Biochemist: The target is holo-[acyl-carrier-protein] synthase from candidate division TM6 bacterium RIFCSPHIGHO2_12_FULL_32_22.

Target sequence: MQIKIGCDLVNIERFKKSLENGGNLFLEKIFSPEELKNRNKIESLAGLFAAKEATFKALDITTDNWLNIRILKQKSGKPYLILDSIDLNFEYSCDISISHDGIYALAFVTFLIRE

Starting nanobody, numbered sequentially: QVQLQESGGGLVQAGGSLRLSCAASGGTLRNAVMAWFRQAPGKAREFAAGISSSDGSTDYEDSVKGRFTISRDNAKNTMYLQMNSLKPEDTAVYYCAASRNVDSDFMRLIDFYQYWGKGTQVTVSS

Predicted structure:
Amino acid sequence: MQIKIGCDLVNIERFKKSLENGGNLFLEKIFSPEELKNRNKIESLAGLFAAKEATFKALDITTDNWLNIRILKQKSGKPYLILDSIDLNFEYSCDISISHDGIYALAFVTFLIRE
Amino acid sequence: QVQLQESGGGLVQAGGSLRLSCAASGGTLRNAVMAWFRQAPGKAREFAAGISSSDGSTDYEDSVKGRFTISRDNAKNTMYLQMNSLKPEDTAVYYCAASRNVDSDFMRLIDFYQYWGKGTQVTVSS
């Protein structure tokens, strides 16, 4: 078993400007419709972005895999992360934590890789 | 890559039994969470039963609890669904599903699963 960790810190104003410049095309490149459901606050989207960046770092995968990382919620609000088929041939468990305060959003992702 | 193949469906009278099989190949699924979903005519695909190989837990939709038993043979890389005391409302296409995320907390959620079989028809006549 192998443990992998990633973290990312996102400046919310910089993220907002990127969203404004890229519009719906940027949004659709990064987030699935299911991930956008009931997430309309900029800090929440910045946190989700940070979580995907943290995942890229933890797994050392390329940033053209945005839609292959899905972070969804149960009815309880409990998040879960799904890695769609993107060359990964391993079993895993993972946990994520997302926070924001002031001008920053922060995410941590941990993976336990089962080969 | 990962492929799931269901078998064992068919026509059976109410009160009868069937055993479904799901053979997995083409990838690592030793500790995967696996499940059976079913889709009755005109309805959404819904969770029926699930099993986690990593923690041994099982879960069942209320309407099948006590009648269906999910199991797995890791040596054969095959999951089974024993369906007893079948009712006409059990008529559906049954789908095998698997997730490389091994967290059994998400077993009931259809979006949790990345790999799906083509389905096998189960028809229960009255």

Every structure and effect on binding here is computed rather than measured, reflecting how a prediction model judges the interface.

The first trial makes Q114L and Y115H in the binder's CDR3. Gln114 lies against target Ile82 and hydrogen-bonds to the Leu83 backbone, while Tyr115 has no consistent contact. Are these mutations expected to increase affinity?

Structural biologist: Yes, an increase is expected, and both carry forward. Leu114 now rests on target Asp84, and His115 finds no stable partner. With a hydrogen bond lost, the contacts don't explain the gain.

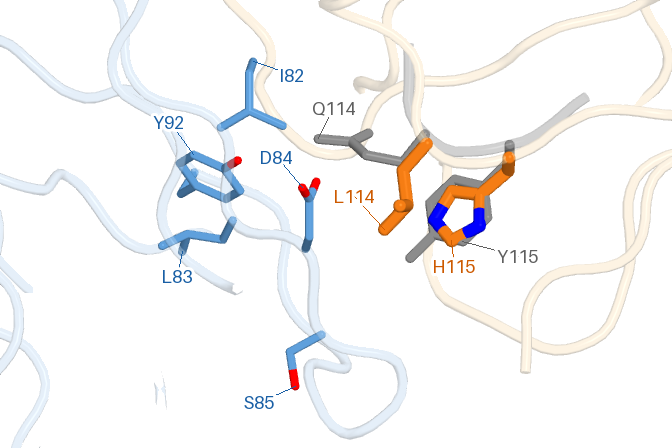
Q114L and Y115H with target Ile82, Leu83 and Asp84, showing old side chains in gray, new ones in orange and target residues in blue. In every panel, a dashed line is a polar contact in that particular model; the text goes by what most predictions agree on, which may be fewer bonds.

Biochemist: Binder Arg30, in CDR1, makes a backbone hydrogen bond to target Glu91, and binder Arg100 pairs backbones with target Tyr92. Tell me whether the R30Y, R100S variant gains or loses affinity.

Structural biologist: It is predicted to lose a great deal, with no reliable binding pose. Either arginine may help position its loop.

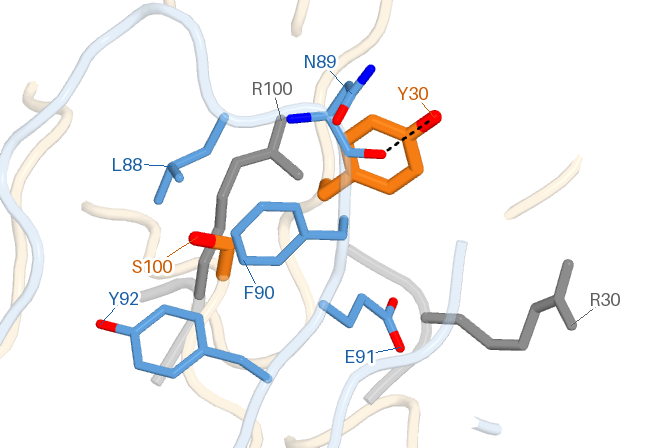
R100S and R30Y with target Asn89, Glu91 and Tyr92.

Biochemist: Binder Asn101 touches target Tyr92 and bonds to the Leu81 backbone. Binder Val102 sits against target Glu91 and Ser93, pairing backbones with Tyr92. Could N101K with V102W boost binding?

Structural biologist: No, predicted binding stays about level, so the pair isn't kept. Lys101 touches target Ile82 and Tyr92 and bonds to the Cys94 backbone, while Trp102 extends to target Leu112 and Arg114. Losing the salt bridge from binder Asp105 to target Lys78 may offset these additions.

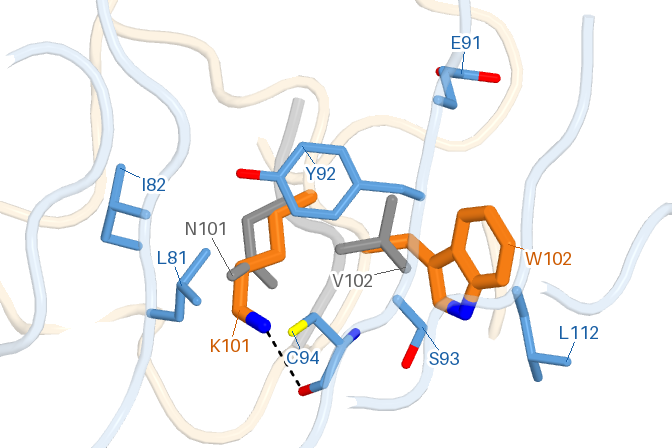
V102W and N101K with target Ile82, Tyr92, Cys94 and Leu112.

Biochemist: Suppose V102W comes with F106N instead, replacing a phenylalanine that lies against target Gln74 and Tyr80. Would the binder hold on more firmly?

Structural biologist: Yes, more firmly in the prediction, and both mutations stay. Trp102 spreads across target Glu91, Tyr92, Ser93, Leu112 and Arg114. Asn106 still touches target Tyr80 and hydrogen-bonds to Gln74. The broad indole plausibly covers surface that valine cannot reach, and an amide suits glutamine, but neither mutation is tested alone.

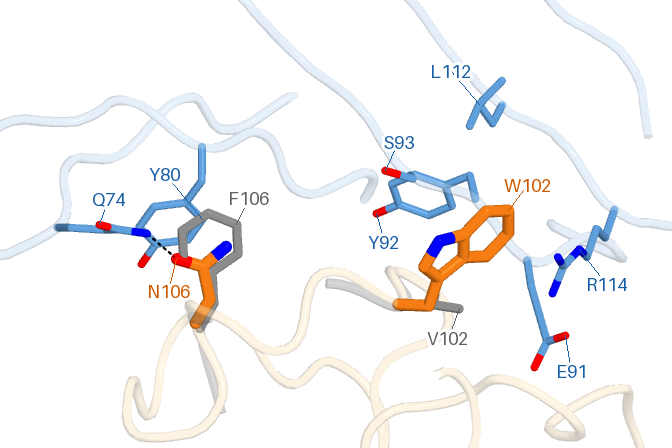
V102W and F106N with target Gln74, Tyr80, Tyr92 and Arg114.

Biochemist: Next come N101K, F112L and L114Q. Binder Asn101 contacts target Leu81 and Tyr92, binder Phe112 covers target Tyr80 and Ile82, and binder Leu114 meets target Asp84. Would binding be better or worse?

Structural biologist: Better, as modelled, and all three join the best design so far. Lys101 keeps those contacts and adds target Tyr80, binder Leu112 only grazes its partners, and the restored Gln114 hydrogen-bonds to target Asp84. Binder Trp102 and Asp103 gain hydrogen bonds to target Glu91 and Tyr80, respectively. These may outweigh the bonds that binder Asn31 loses.

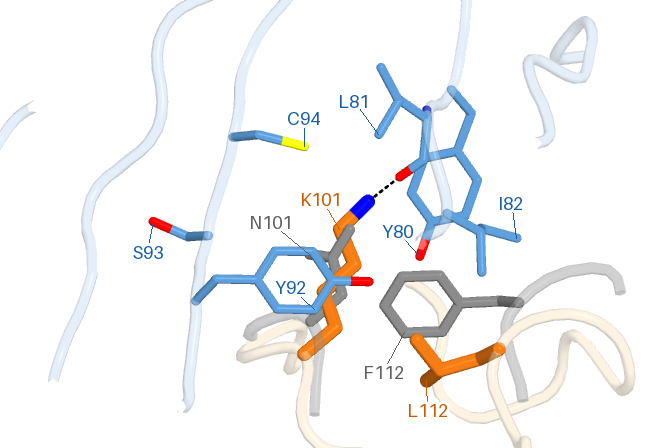
N101K and F112L with target Tyr80, Leu81, Ile82 and Tyr92.

Biochemist: Binder Asp103 and Leu109 both touch target Tyr80, the aspartate with a hydrogen bond. Are D103S and L109P expected to increase affinity?

Structural biologist: No, a large decrease is expected, and the binder can't be placed with confidence. Serine may fall short of the tyrosine, or proline may distort CDR3.

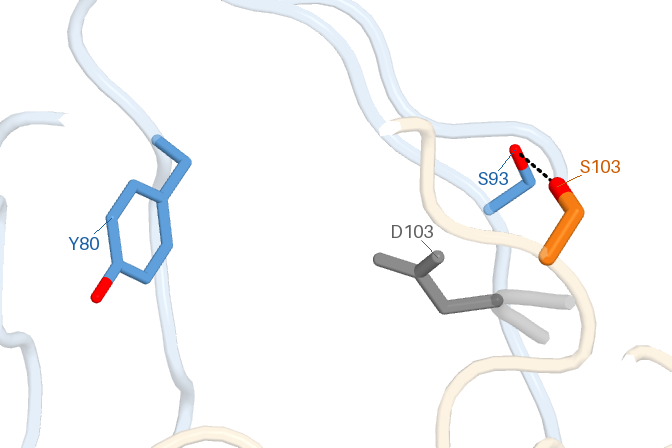
D103S with target Tyr80 and Ser93.

Biochemist: Binder Leu29 just brushes target Glu91, while Lys101 contacts target Tyr80, Leu81 and Tyr92. Does the L29R, K101R variant gain or lose affinity?

Structural biologist: It loses heavily in the prediction. Arg29 reaches target Glu115, and Arg101 keeps lysine's contacts while adding a bond to the target's Cys94 backbone. The contacts leave this loss unexplained.

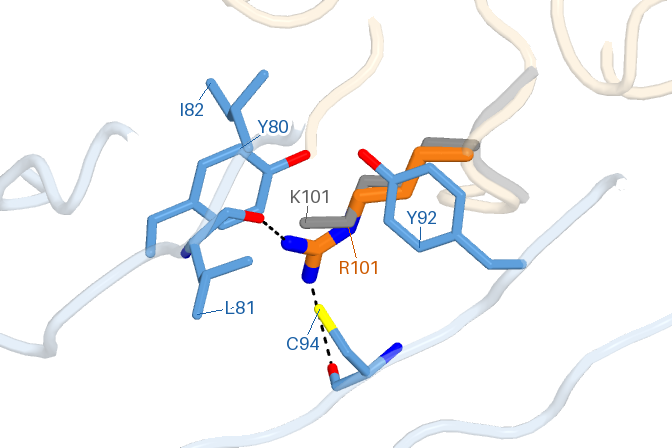
K101R with target Tyr80, Leu81, Tyr92 and Cys94.

Biochemist: Could L29F and K101G, replacing those same two residues, boost binding?

Structural biologist: No, they likely reduce it sharply, and the prediction yields no dependable pose. Glycine removes the chain lying against target Tyr80 and Tyr92 and may loosen the loop, though Phe29 could contribute.

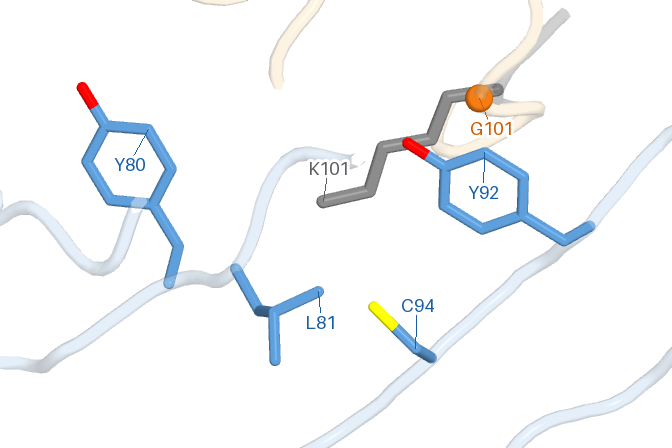
K101G with target Tyr80, Leu81 and Tyr92.

Biochemist: Binder Asp103 hydrogen-bonds to target Tyr80, and binder Gln114 to target Asp84. With D103G and Q114L, would the hold be firmer?

Structural biologist: No, the modelled hold is far weaker. Gly103 has no lasting contact, and Leu114 touches target Asp84 without bonding. Since Leu114 appears in earlier improvements, I suspect the lost aspartate more.

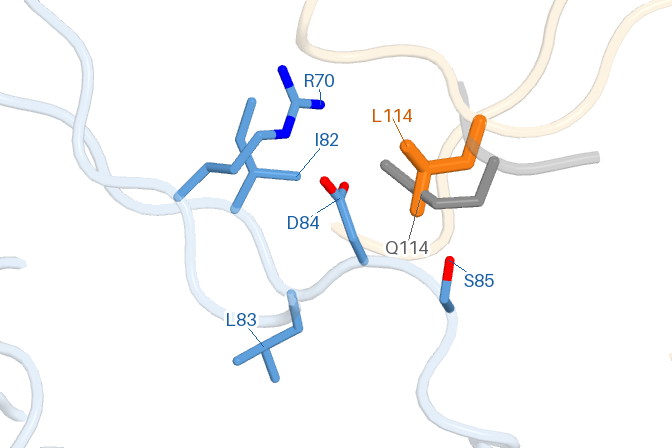
Q114L with target Ile82, Leu83 and Asp84.

Biochemist: Binder Leu29 skims target Glu91, Leu109 leans on target Tyr80, and Gln114 bonds to target Asp84. Would binding be better or worse after L29F, L109F and Q114A?

Structural biologist: Much worse, by prediction. Phe29 has no regular partner, while Phe109 and Ala114 still touch target Tyr80 and Asp84, respectively. The hydrogen bond goes, as does packing against target Arg70 and Ile86, so this end of CDR3 may sit less snugly.

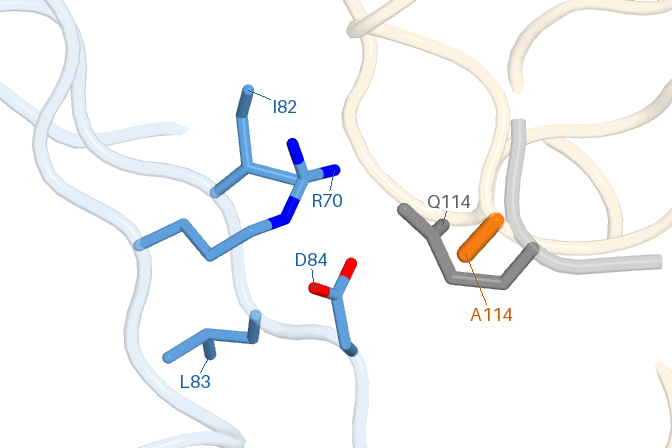
Q114A with target Arg70, Ile82 and Asp84.

Biochemist: Binder Arg30 now sits near the like-charged target Arg114, and Asp103 bonds to target Tyr80. Are R30Y and D103M expected to raise affinity?

Structural biologist: No, a steep drop is expected. Tyr30 makes a backbone hydrogen bond to target Glu91, and Met103 lies against target Ser93. Binder positions 101, 103 and 106 all leave target Tyr80, which may cost more than relieving the repulsion gains.

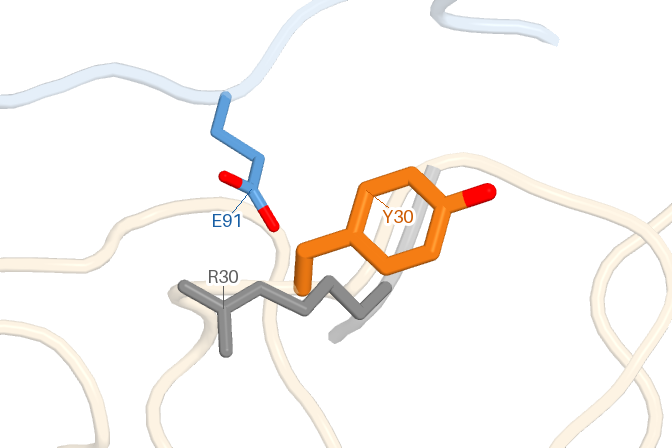
R30Y with target Glu91.

Biochemist: Binder Arg100 lies along target Leu88 and Glu91, Leu109 touches target Tyr80, and binder Leu112 grazes target Tyr80 and Ile82. Tell me whether R100I, L109I and L112M together gain or lose affinity.

Structural biologist: Computed affinity falls a long way. Ile100 keeps the backbone pairing with target Tyr92, and Ile109 and Met112 both touch target Tyr80. However, binder Trp102 and Asp103 lose their bonds to target Glu91 and Tyr80, perhaps because the branched isoleucines reshape the loop.

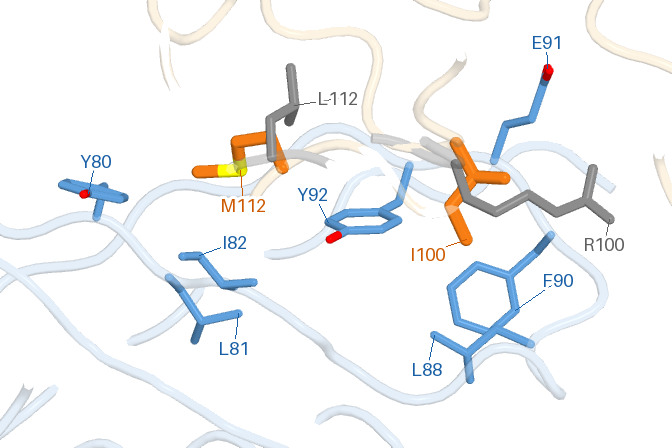
R100I and L112M with target Tyr80, Leu88, Glu91 and Tyr92.

Biochemist: Could R30E, replacing the arginine near target Arg114, boost binding when combined with L109I, beside target Tyr80?

Structural biologist: No, predicted binding is greatly reduced. Glu30 makes a backbone hydrogen bond to target Glu91 but no salt bridge, and Ile109 stays on target Tyr80. The same two bonds from binder Trp102 and Asp103 disappear, again suggesting a disturbed CDR3.

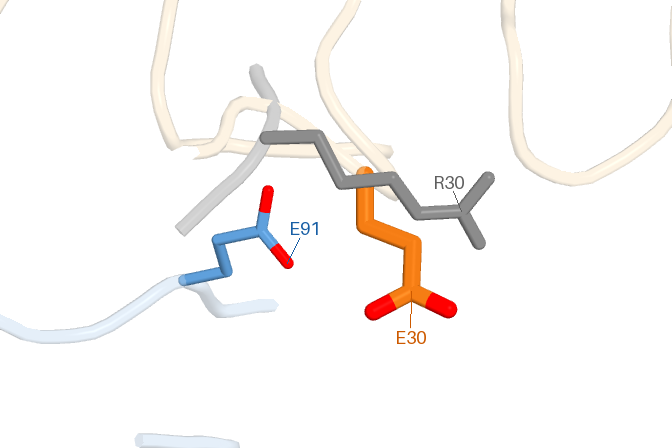
R30E with target Glu91, the old binder overlaid on the new pose.

Biochemist: Take R30Y and R100Y, replacing the arginines by target Arg114 and by target Leu88 and Glu91. Would the binder grip more firmly?

Structural biologist: No, far less firmly according to the model, which finds no convincing pose. This echoes R30Y with R100S, though their shared Tyr30 prevents blaming position 100 alone.

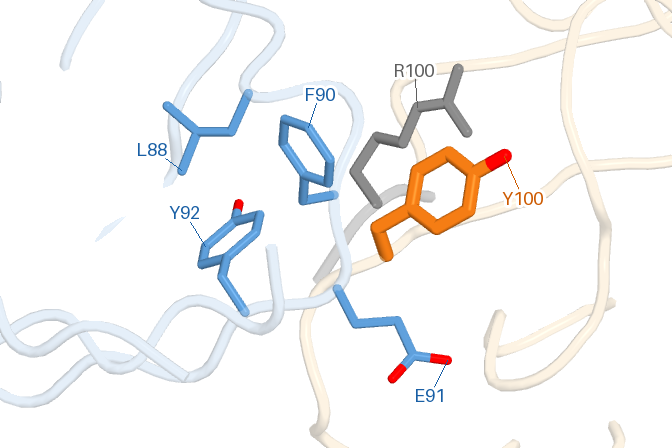
R100Y with target Leu88, Glu91 and Tyr92.

Biochemist: Binder Asp111 forms a salt bridge with target Arg70, touches Leu72 and lies near Glu34. Binder Lys101 and, faintly, Leu112 meet target Tyr80. Would binding be better or worse after K101E, D111P and L112P?

Structural biologist: Far worse is the prediction, with no trustworthy placement. The charge reversal, the lost salt bridge or the stiffness of consecutive prolines could each be responsible.

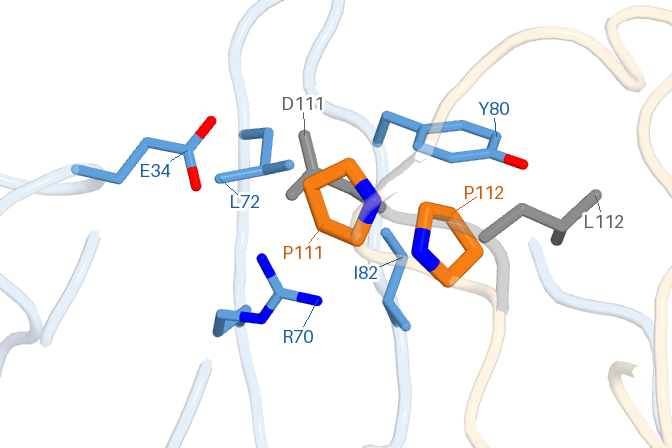
D111P and L112P with target Glu34, Arg70, Leu72 and Tyr80, the variant overlaid on the earlier design's pose.

Biochemist: Binder Leu29 brushes target Glu91, Asn106 rests on target Tyr80, and Gln114 bonds to target Asp84. Should L29V, N106S and Q114M increase affinity?

Structural biologist: No, a large decrease is expected. Val29 meets target Asn89, but Ser106 has no steady partner and Met114 hardly reaches target Leu83. Weaker attachment at target Tyr80 and Asp84 is a plausible cause.

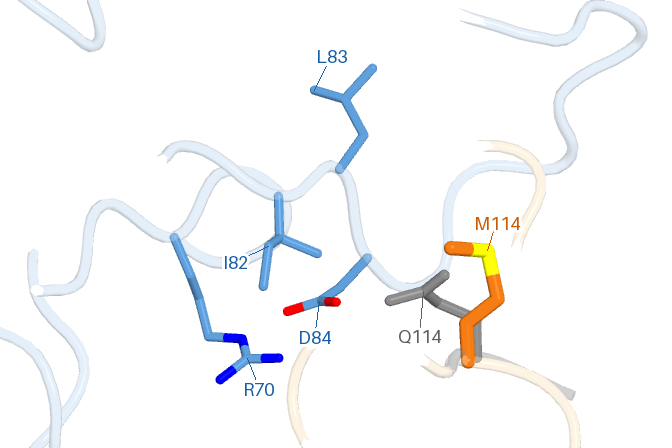
Q114M with target Leu83 and Asp84.

Biochemist: Binder Trp102 spans target Met1, Glu91 through Ser93, Leu112 and Arg114, while binder Asn106 and Leu109 touch target Tyr80. Does the W102T, N106F, L109R variant gain or lose affinity?

Structural biologist: It is predicted to lose substantially. Thr102 keeps the backbone pairing but covers only target Glu91 and Tyr92. Phe106 touches target Gln74 and Tyr80, and Arg109 forms a salt bridge with target Glu34 while approaching Arg70. Reduced coverage and charge repulsion may outweigh that bridge.

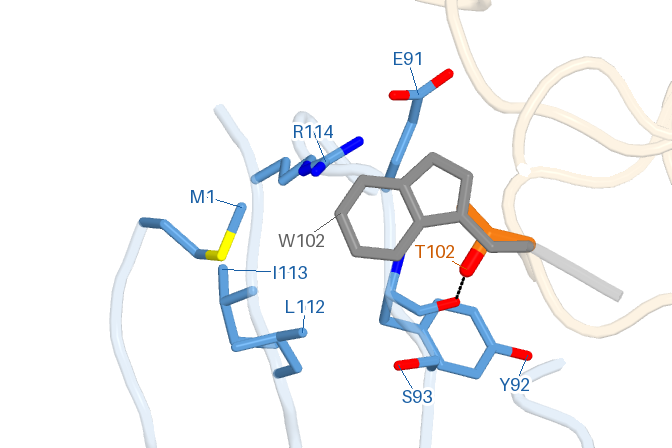
W102T with target Met1, Glu91, Tyr92, Leu112 and Arg114.

Biochemist: Binder Arg100 lies against target Leu88 and Glu91, and Asp103 bonds to target Tyr80. Could R100E with D103Y boost binding?

Structural biologist: No, modelled binding drops sharply and the pose is uncertain. Glu100 might repel target Glu91, and Tyr103 may be too bulky to replace aspartate.

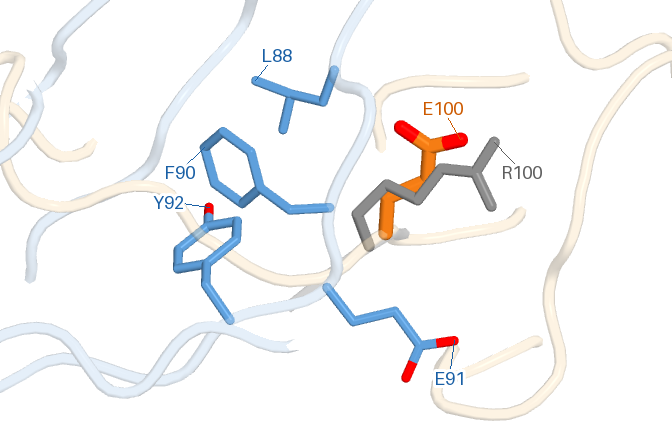
R100E with target Leu88, Glu91 and Tyr92, the variant overlaid on the earlier design's pose.

Biochemist: Which design is best overall?

Structural biologist: The one from the fifth trial, predicted to bind far better than the start and with a confidently modelled interface. It carries N101K, V102W, F106N, F112L and Y115H, with position 114 back to glutamine.

Final sequence: QVQLQESGGGLVQAGGSLRLSCAASGGTLRNAVMAWFRQAPGKAREFAAGISSSDGSTDYEDSVKGRFTISRDNAKNTMYLQMNSLKPEDTAVYYCAASRKWDSDNMRLIDLYQHWGKGTQVTVSS

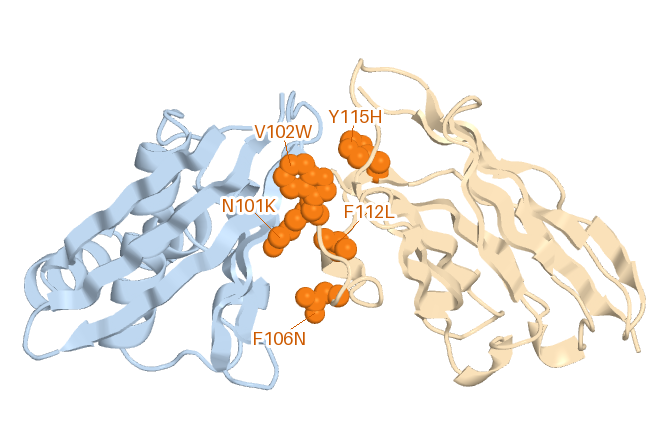
The final complex, with the target pale blue, the binder pale orange and side chains that differ from the start as orange spheres.

Biochemist: So what does this target want from a binder?

Structural biologist: The predictions favor a CDR3 lying along the target's strands, with binder Arg100 and Trp102 pairing backbones with target Tyr92. They favor a broad aromatic at binder position 102, and lysine at 101, aspartate at 103, asparagine at 106 and leucine at 109 gathered around target Tyr80. An acid at binder position 111 suits target Arg70, and an amide at 114 suits target Asp84.

They disfavor combinations that put glycine or proline into CDR3, strip contacts from target Tyr80, or replace binder Leu29, Arg30, Arg100, Asp103 or Leu109, even when the swap looks conservative or removes a charge repulsion. Because every trial combines mutations, the support is stronger for this set of side chains together than for any one of them.